A minibinder against an M15 family metallopeptidase from Methylocystis

The starting design was a 74-residue, three-helix minibinder set against a loop-rich surface of its target, an M15 family metallopeptidase from Methylocystis. All structures and binding outcomes here were computed, not measured.

Target sequence: MTLWPKQSECAAFYGDPRGAYGLANATWEARSLVYISPPYRIFFLGKPARMRVHKKCADAFMAWLEAVWANSGKDPKVIKDWGMDNYGGGYNFRLMTGGRAISMHGYGCAADFDAPRNGWRDRTPHFATLREQIVKPFLALGGVWGGDWDGDGDSLDERSCDGMHYQFARLG

Starting design: MTAEEAFDKLREELRELLQELKGSSSVDPEFYALASKFLDYISRKSSDDADEFLDPSDYFKLQRIVEYLRARRQ

Predicted starting complex, target first:
């Protein structure tokens, strides 16, 4: 089983994505990131999209989406109803508020889905009603879901619940 | 808002910021050149087949460049 890094260990594990001017390092991008093609169509702002993630967690993202696809009965209408075709982005180099920490999207180890029904600080995200179909398959791969950061209903802080967010990095 | 509208809004803002900050000492010339080349790149892509969407990571990079230039505005 892959033991994913703590958030503080991501630079060592995924490489340091920092470049000049608040942009990502181009050499790191070229060496570290890959596109994956989910088993069903996903959309970014309503247009068909590709998913870009770190190569080290690409197989895990694929395995997750294959499980989601299988759990839907391989029915695109079910996927849409669940919000799993409403892609909010994967790789996105961005410094967190305050400019010092890198967003987990900046390592290519995080992905967002269905932001409208799974918003930041929403304690009752839509995905909480889909734990068996969507969330548990991600946790089984060692991932962390932002709707329940420690996986037992005990949020680490009340401001950071983020039900759209899935990542292959542990708290810490 | 559609992907095309979201992209167009940021692209136009980038164009406006580059015009406003042309020659400004608050912007590193290397960054200005990088931003100018990126604007050229995304403008060429947007003129291609309307069914082809730019990579979401291009959209995010556009956001970062615009944010950098906003911070340099006086």
């Amino acid at each position: 089983m892959t033991l994913w890094p703590k958030q503080s260990e991501c630079a060592a594990f995924y490489g340091d994505p920092r470049g000049a001017y608040g942009l990502a390092n181009a050499t790191w991008e070229a060496r570290s990131l890959v596109y994956i093609s989910p088993p069903y169509r996903i959309f970014f702002l309503g247009k068909p999209a590709r998913m870009r993630v770190h190569k080290k967690c690409a197989d895990a993202f694929m395995a997750w989406l294959e499980a989601v696809w299988a759990n839907s009965g391989k029915d695109p209408k079910v996927i849409k109803d669940w919000g799993m075709d409403n892609y909010g982005g994967g790789y996105n180099f961005r410094l967190m508020t305050g400019g010092r920490a890198i967003s987990m999207h900046g390592y290519g180890c995080a992905a967002d889905f269905d932001a409208p029904r799974n918003g930041w600080r929403d304690r009752t995200p839509h995905f909480a009603t889909l734990r068996e179909q969507i969330v548990k398959p991600f946790l089984a791969l060692g991932g962390v879901w932002g709707g329940d950061w420690d996986g037992d209903g005990d949020s680490l802080d009340e401001r950071s619940c983020d039900g759209m967010h899935y990542q292959f990095a542990r708290l810490g | 808002m559609t992907a095309e509208e979201a992209f167009d809004k940021l692209r136009e803002e980038l164009r406006e910021l580059l015009q406003e900050l042309k020659g400004s000492s608050s912007v590193d010339p290397e960054f200005y050149a990088l931003a100018s080349k990126f604007l050229d790149y995304i403008s060429r892509k947007s003129s291609d087949d309307a069914d082809e969407f730019l990579d979401p990571s291009d959209y995010f990079k556009l956001q970062r460049i615009v944010e950098y230039l906003r911070a340099r505005r006086q």

Helix 3 supplied much of the interface. Its Pro56, Tyr59 and Phe60 gathered around target Phe44, and its Arg64 hydrogen-bonded to target Asn92. The end of that helix and the region around the start of helix 2 covered target Tyr21 and Leu23. Binder Asp55 hydrogen-bonded to target Tyr35, and binder Ala3 made a backbone hydrogen bond with target Leu45. Each round applied swaps to the template, meaning the best design so far.

Round 1. Of the template and the A3F, P56M variant, the better predicted binder was the template. Phe3 still touched target Leu45 but lacked alanine's backbone hydrogen bond, while Met56 kept proline's contact with target Phe44 and lost Ala49. The binder shifted, its Lys45 gaining a hydrogen bond to target Tyr35 and its Glu30 losing one to target Tyr21. Either larger side chain may have disturbed the fit.

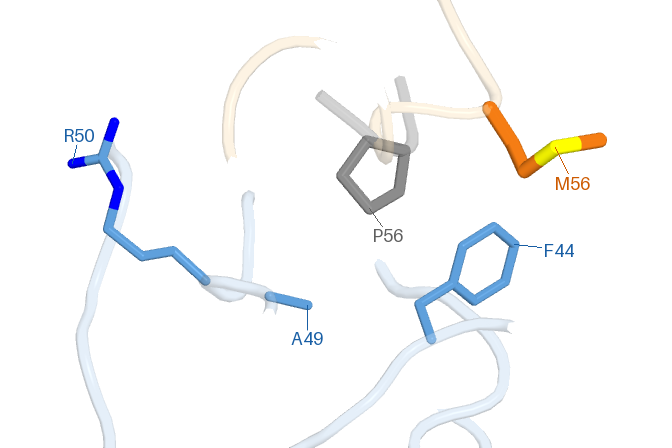
P56M beside target Phe44, Ala49 and Arg50, with the old side chain gray, the new one orange and target residues blue. Dashes in these pictures mark polar contacts in a single prediction; the discussion ignores those that don't recur across predictions.

Round 2. After R64P, predicted affinity was far lower than the template's. Arg64 had hydrogen-bonded to target Asn92 and lain against Arg94, whereas the variant could not be placed reliably. Proline cannot donate that bond, and it probably also distorted helix 3.

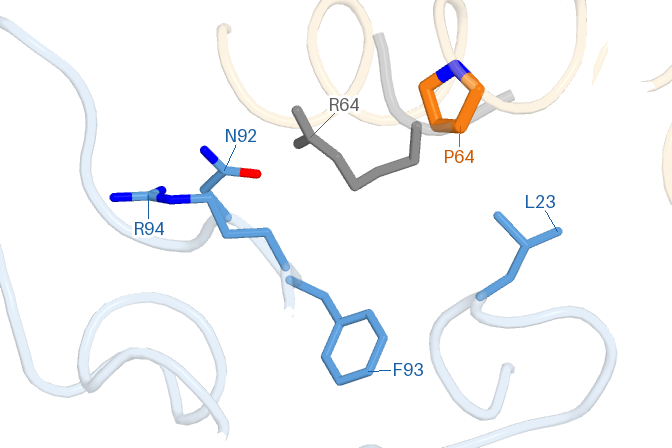
R64P with target Leu23, Asn92, Phe93 and Arg94.

Round 3. Modelled affinity after F31W and D55E was greatly reduced. In the template, Phe31 of helix 2 rested on target Tyr21, and loop residue Asp55 bonded to target Tyr35. Both swaps kept the chemical class while adding size, but no dependable complex emerged to show which mattered.

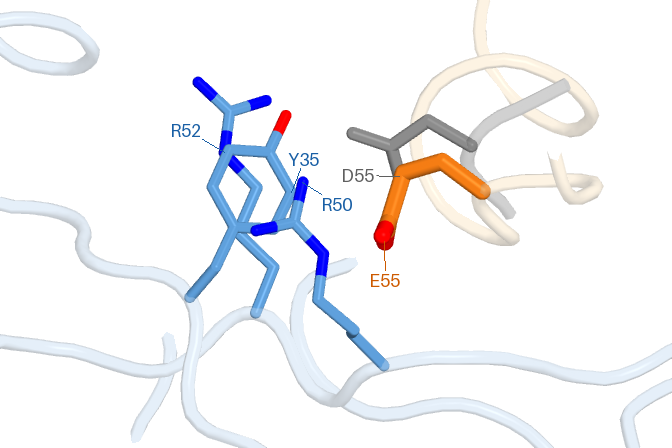
D55E with target Tyr35, Arg50 and Arg52.

Round 4. Introducing F53L and R64K decreased predicted affinity. Leu53, in the loop before helix 3, settled against target Pro48, which phenylalanine had only grazed. Lys64 lay against target Leu23 and gave up arginine's contacts with Asn92 and Arg94. Losing the guanidinium group's hydrogen bond may have outweighed the closer loop contact.

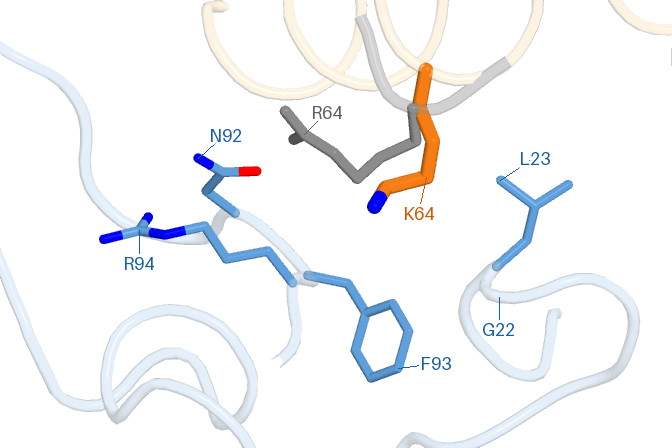
R64K with target Gly22, Leu23, Asn92, Phe93 and Arg94.

Round 5. Under E52Q, S57T, F60E and I65L, computed affinity went down sharply, and no reliable binding mode remained. Phe60 had covered target Phe44, Gly89 and Asn92, so a charge there was a plausible cause. The milder swaps could not be cleared, however: Ser57 had bonded to target Arg52, Ile65 had met target Leu23, and Glu52 had brushed target Lys47.

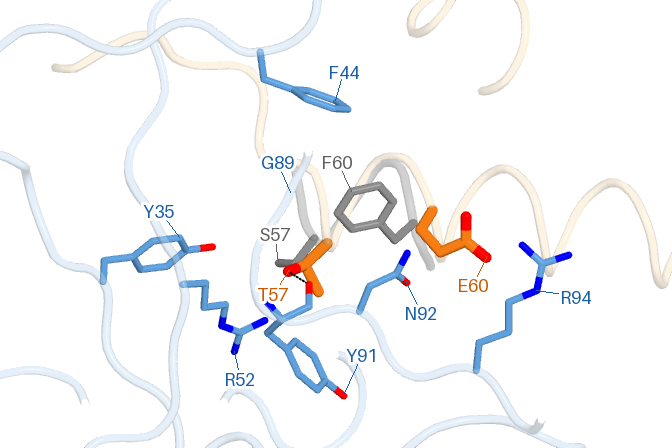
F60E and S57T with target residues including Phe44, Arg52, Gly89, Tyr91 and Asn92.

Round 6. Binding after F53E was predicted to improve. Phe53 had only skimmed target Lys47 and Pro48, whereas Glu53 lay against Pro48 and Arg50. An acidic side chain probably suited this basic target loop, although no salt bridge appeared. Binder Arg64 also gained contact with target Leu23, while binder Ser57 left target Tyr91. This variant became the template.

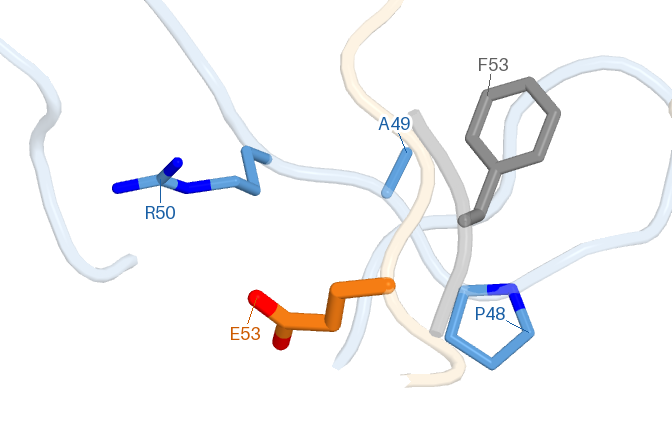
F53E with target Pro48, Ala49 and Arg50, the old binder laid onto the new pose.

Round 7. Between the template and the D28P, F31M, D49P, E52D variant, the better predicted binder was the variant. Pro28 stayed against target Tyr21 without aspartate's hydrogen bond, and flexible Met31 reached target Leu23 as well as Tyr21. In the binder's loop, position 49 still made no lasting contact and position 52 remained marginal. Broader nonpolar contact or proline-stiffened loops could explain the gain. All four swaps were carried forward.

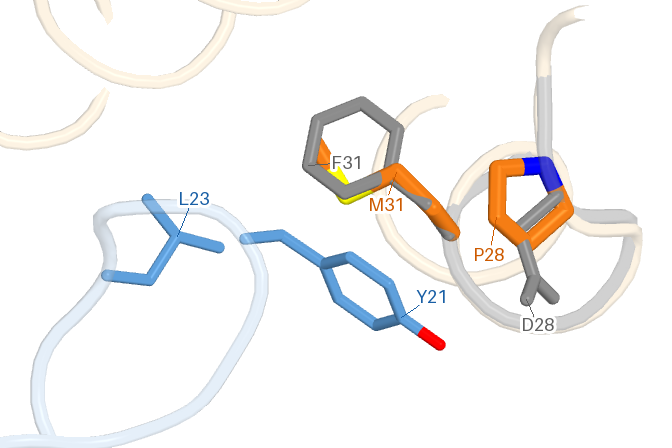
F31M and D28P with target Tyr21 and Leu23.

Round 8. After E4D and L54A, modelled affinity was higher. Asp4 in helix 1 formed a salt bridge with target Lys47, where Glu4 had found no stable partner. Ala54 kept leucine's contacts with target Phe44 and Lys47 and its backbone hydrogen bonds to Pro48 and Arg50, suggesting that a methyl group sufficed. The salt bridge may have helped, though neither swap was tested alone. Both entered the template.

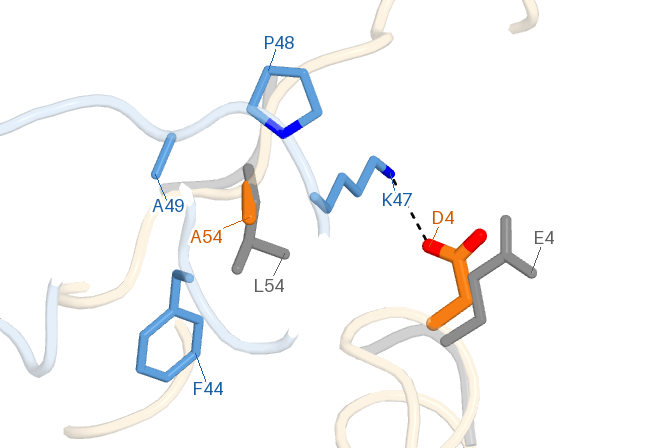
L54A and E4D with target Phe44, Lys47, Pro48 and Ala49.

Round 9. Predicted affinity after M31Y, E53Y, A54D and R64M was much reduced. Tyr31 kept methionine's partners, but Tyr53 moved from target Pro48 and Arg50 to Phe44 and Lys47. Asp54 gained a salt bridge with target Arg50 while losing the backbone bond to Pro48, and Met64 could not hydrogen-bond to target Asn92. The new charge pair apparently did not repay those losses.

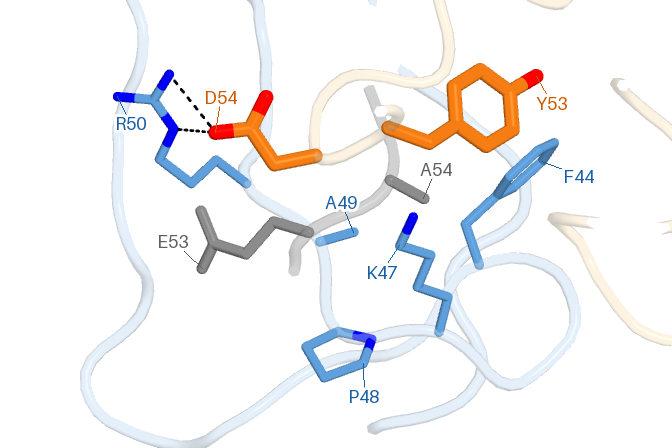
A54D and E53Y with target Phe44 and Lys47 through Arg50.

Round 10. Introducing D8A and K45L left computed affinity about the same. Binder positions 8 and 45, in helices 1 and 2, had no lasting target contact before or after, which probably explained why their charges were dispensable. The template was kept.

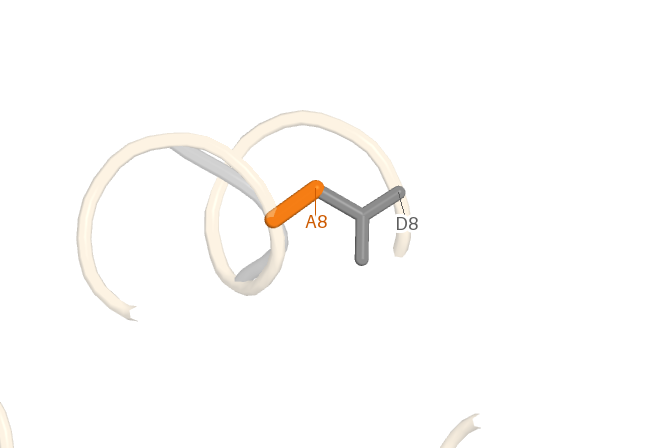
D8A, with no target residue near enough to draw.

Round 11. Under K45L and D51N, predicted affinity held roughly steady. Leu45 again stayed clear of the target, and loop residue Asn51 only brushed target Lys47, as aspartate had. That acid seemed to contribute little, and neither swap was retained.

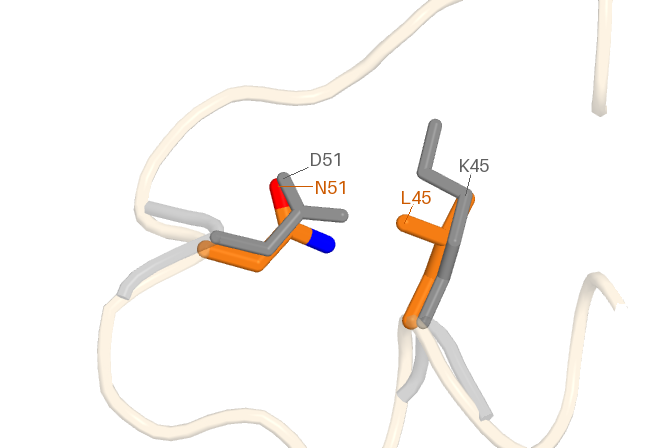
D51N and K45L, with no target residue near enough to draw.

Round 12. Binding after E30R, E53D, D55E and Y68A was predicted to be far weaker. Arg30 stayed against target Tyr21, but Ala68 hardly reached the ring that Tyr68 had covered. The shorter Asp53 lost target Arg50, which formed a salt bridge with Glu55. Although Glu55 kept the hydrogen bond to target Tyr35, binder Ala54 lost its backbone bond to Arg50, suggesting that acid length mattered in this loop.

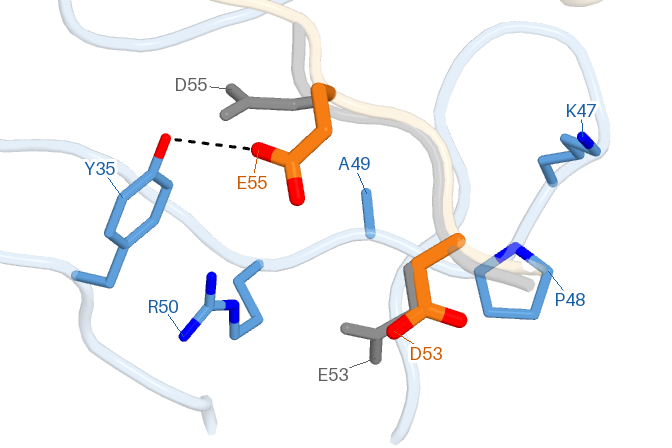
E53D and D55E with target Tyr35 and Lys47 through Arg50.

Round 13. Of the template and the P56R, Y59M variant, the better modelled binder was the template, by a wide margin. Pro56 had nestled among target Phe44, Ala49 and Tyr87, with binder Tyr59 also against Phe44. The variant had no trustworthy placement. A long, charged arginine probably fitted that site poorly, and losing the tyrosine ring may have added to the cost.

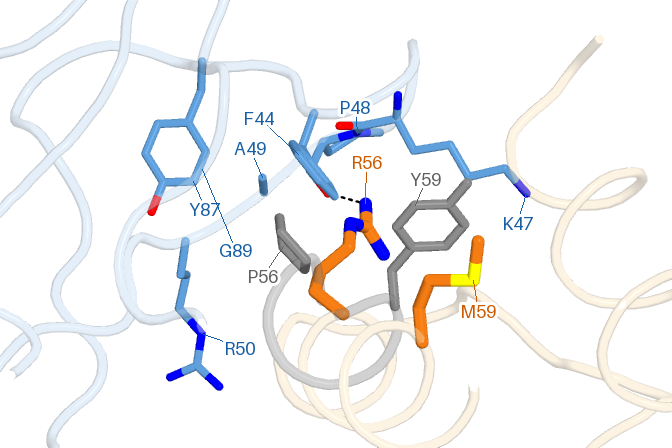
P56R and Y59M with target residues including Phe44, Ala49 and Tyr87.

Round 14. After A54G and D55S, expected affinity was much lower. Gly54 lost alanine's contacts with target Phe44 and Lys47 and its backbone bonds, while Ser55 let go of target Tyr35. Binder Glu53 took up a backbone bond with target Arg50 instead. The loop appeared to have slipped, perhaps because glycine made it more flexible.

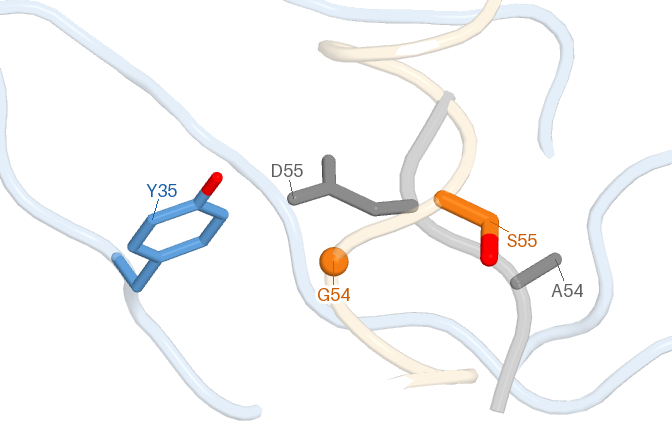
A54G and D55S with target Tyr35, the old binder laid onto the new pose.

Round 15. Computed affinity after K9I and D40A was essentially unchanged. These positions in helices 1 and 2 did not engage the target with either charged or nonpolar side chains. The template stayed as it was.

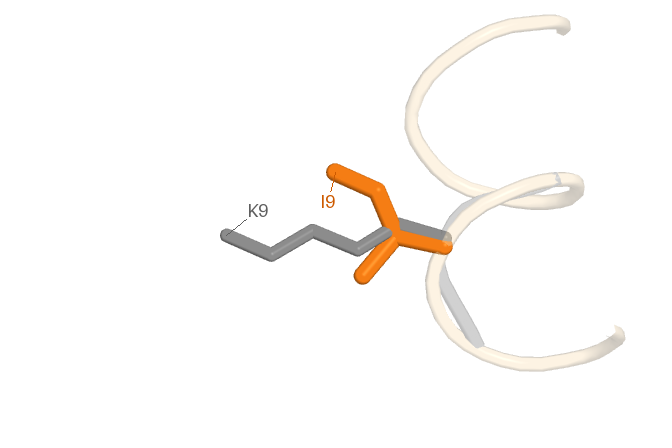
K9I, with no target residue near enough to draw.

Round 16. Introducing T2I, E53D, D55E and Y68R greatly decreased predicted affinity. Asp53 drew back from target Pro48 and Arg50, and Glu55 touched target Tyr35 without aspartate's hydrogen bond. Ile2 lost a faint contact with target Leu45, and binder Ala3 lost its backbone bond there. Arg68 gained hydrogen bonds to the backbone of target Tyr21 and Gly22, but these apparently could not compensate.

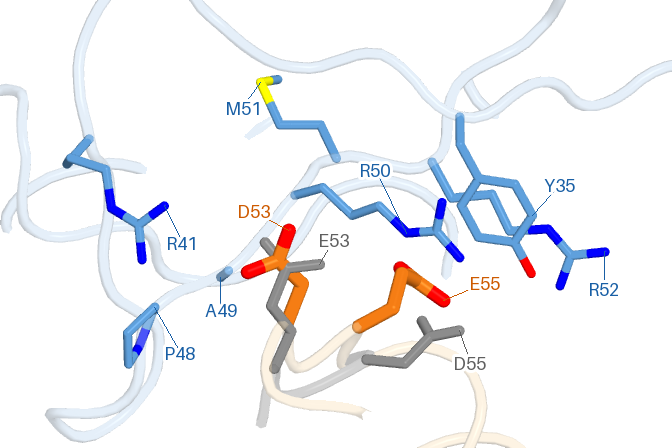
D55E and E53D with target residues including Tyr35, Pro48, Arg50 and Arg52.

Round 17. Under M31W, L34V, E53W and F60Q, modelled affinity fell steeply. Trp31 added a hydrogen bond to the backbone of target Tyr21, and Val34 still met target Leu23. Trp53 exchanged target Pro48 for Tyr35 and removed the acid beside Arg50. Gln60 bonded to target Asn92 but abandoned Phe44 and Gly89. As in round 5, losing the ring at position 60 was a plausible but unisolated cause.

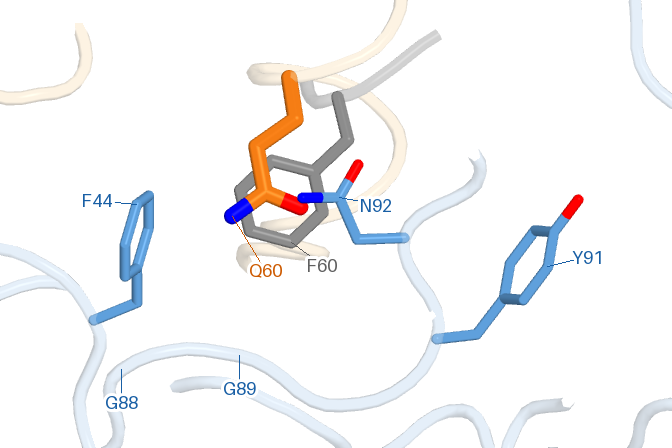
F60Q with target Phe44, Gly88, Gly89, Tyr91 and Asn92.

The best design was the template from round 8, carrying E4D, D28P, F31M, D49P, E52D, F53E and L54A. It was predicted to bind far better than the start, with a confidently modelled interface.

Final design: MTADEAFDKLREELRELLQELKGSSSVPPEMYALASKFLDYISRKSSDPADDEADPSDYFKLQRIVEYLRARRQ

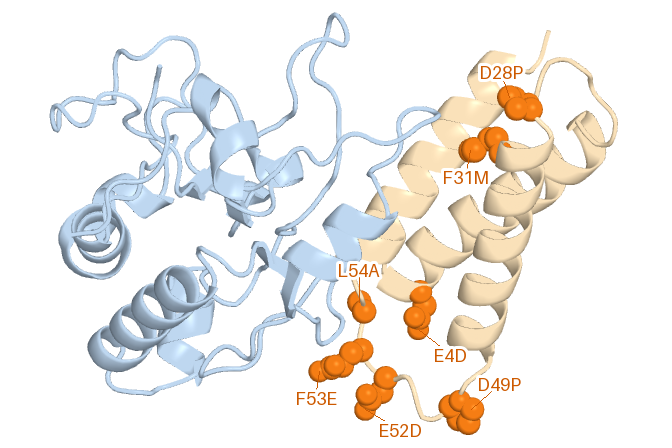
The whole final complex, with the target pale blue, the binder pale orange and side chains that differ from the start as orange spheres.

The predictions favored a binder loop fitted closely to target Lys47 through Arg50, with glutamate at 53, alanine at 54 making backbone hydrogen bonds, and aspartate at 55 bonding to target Tyr35. Only Glu53 was shown to help on its own. In helix 3 they favored compact Pro56 and aromatic Tyr59 and Phe60 around target Phe44, with Arg64 reaching target Asn92. The preferred design also covered target Tyr21 and Leu23 with the largely nonpolar Pro28, Met31, Leu34, Ile65 and Tyr68, while its Ala3 and Asp4 held target Leu45 and Lys47.

The predictions argued against proline at binder position 64. With less certainty, because the swaps came in groups, they also disfavored other replacements for Arg64, polar residues at 60, long side chains at 56, glycine or aspartate at 54, and changes in acid length at 53 and 55. Removing charges away from the interface made little difference, and new salt bridges did not rescue designs that had lost backbone hydrogen bonds to the target.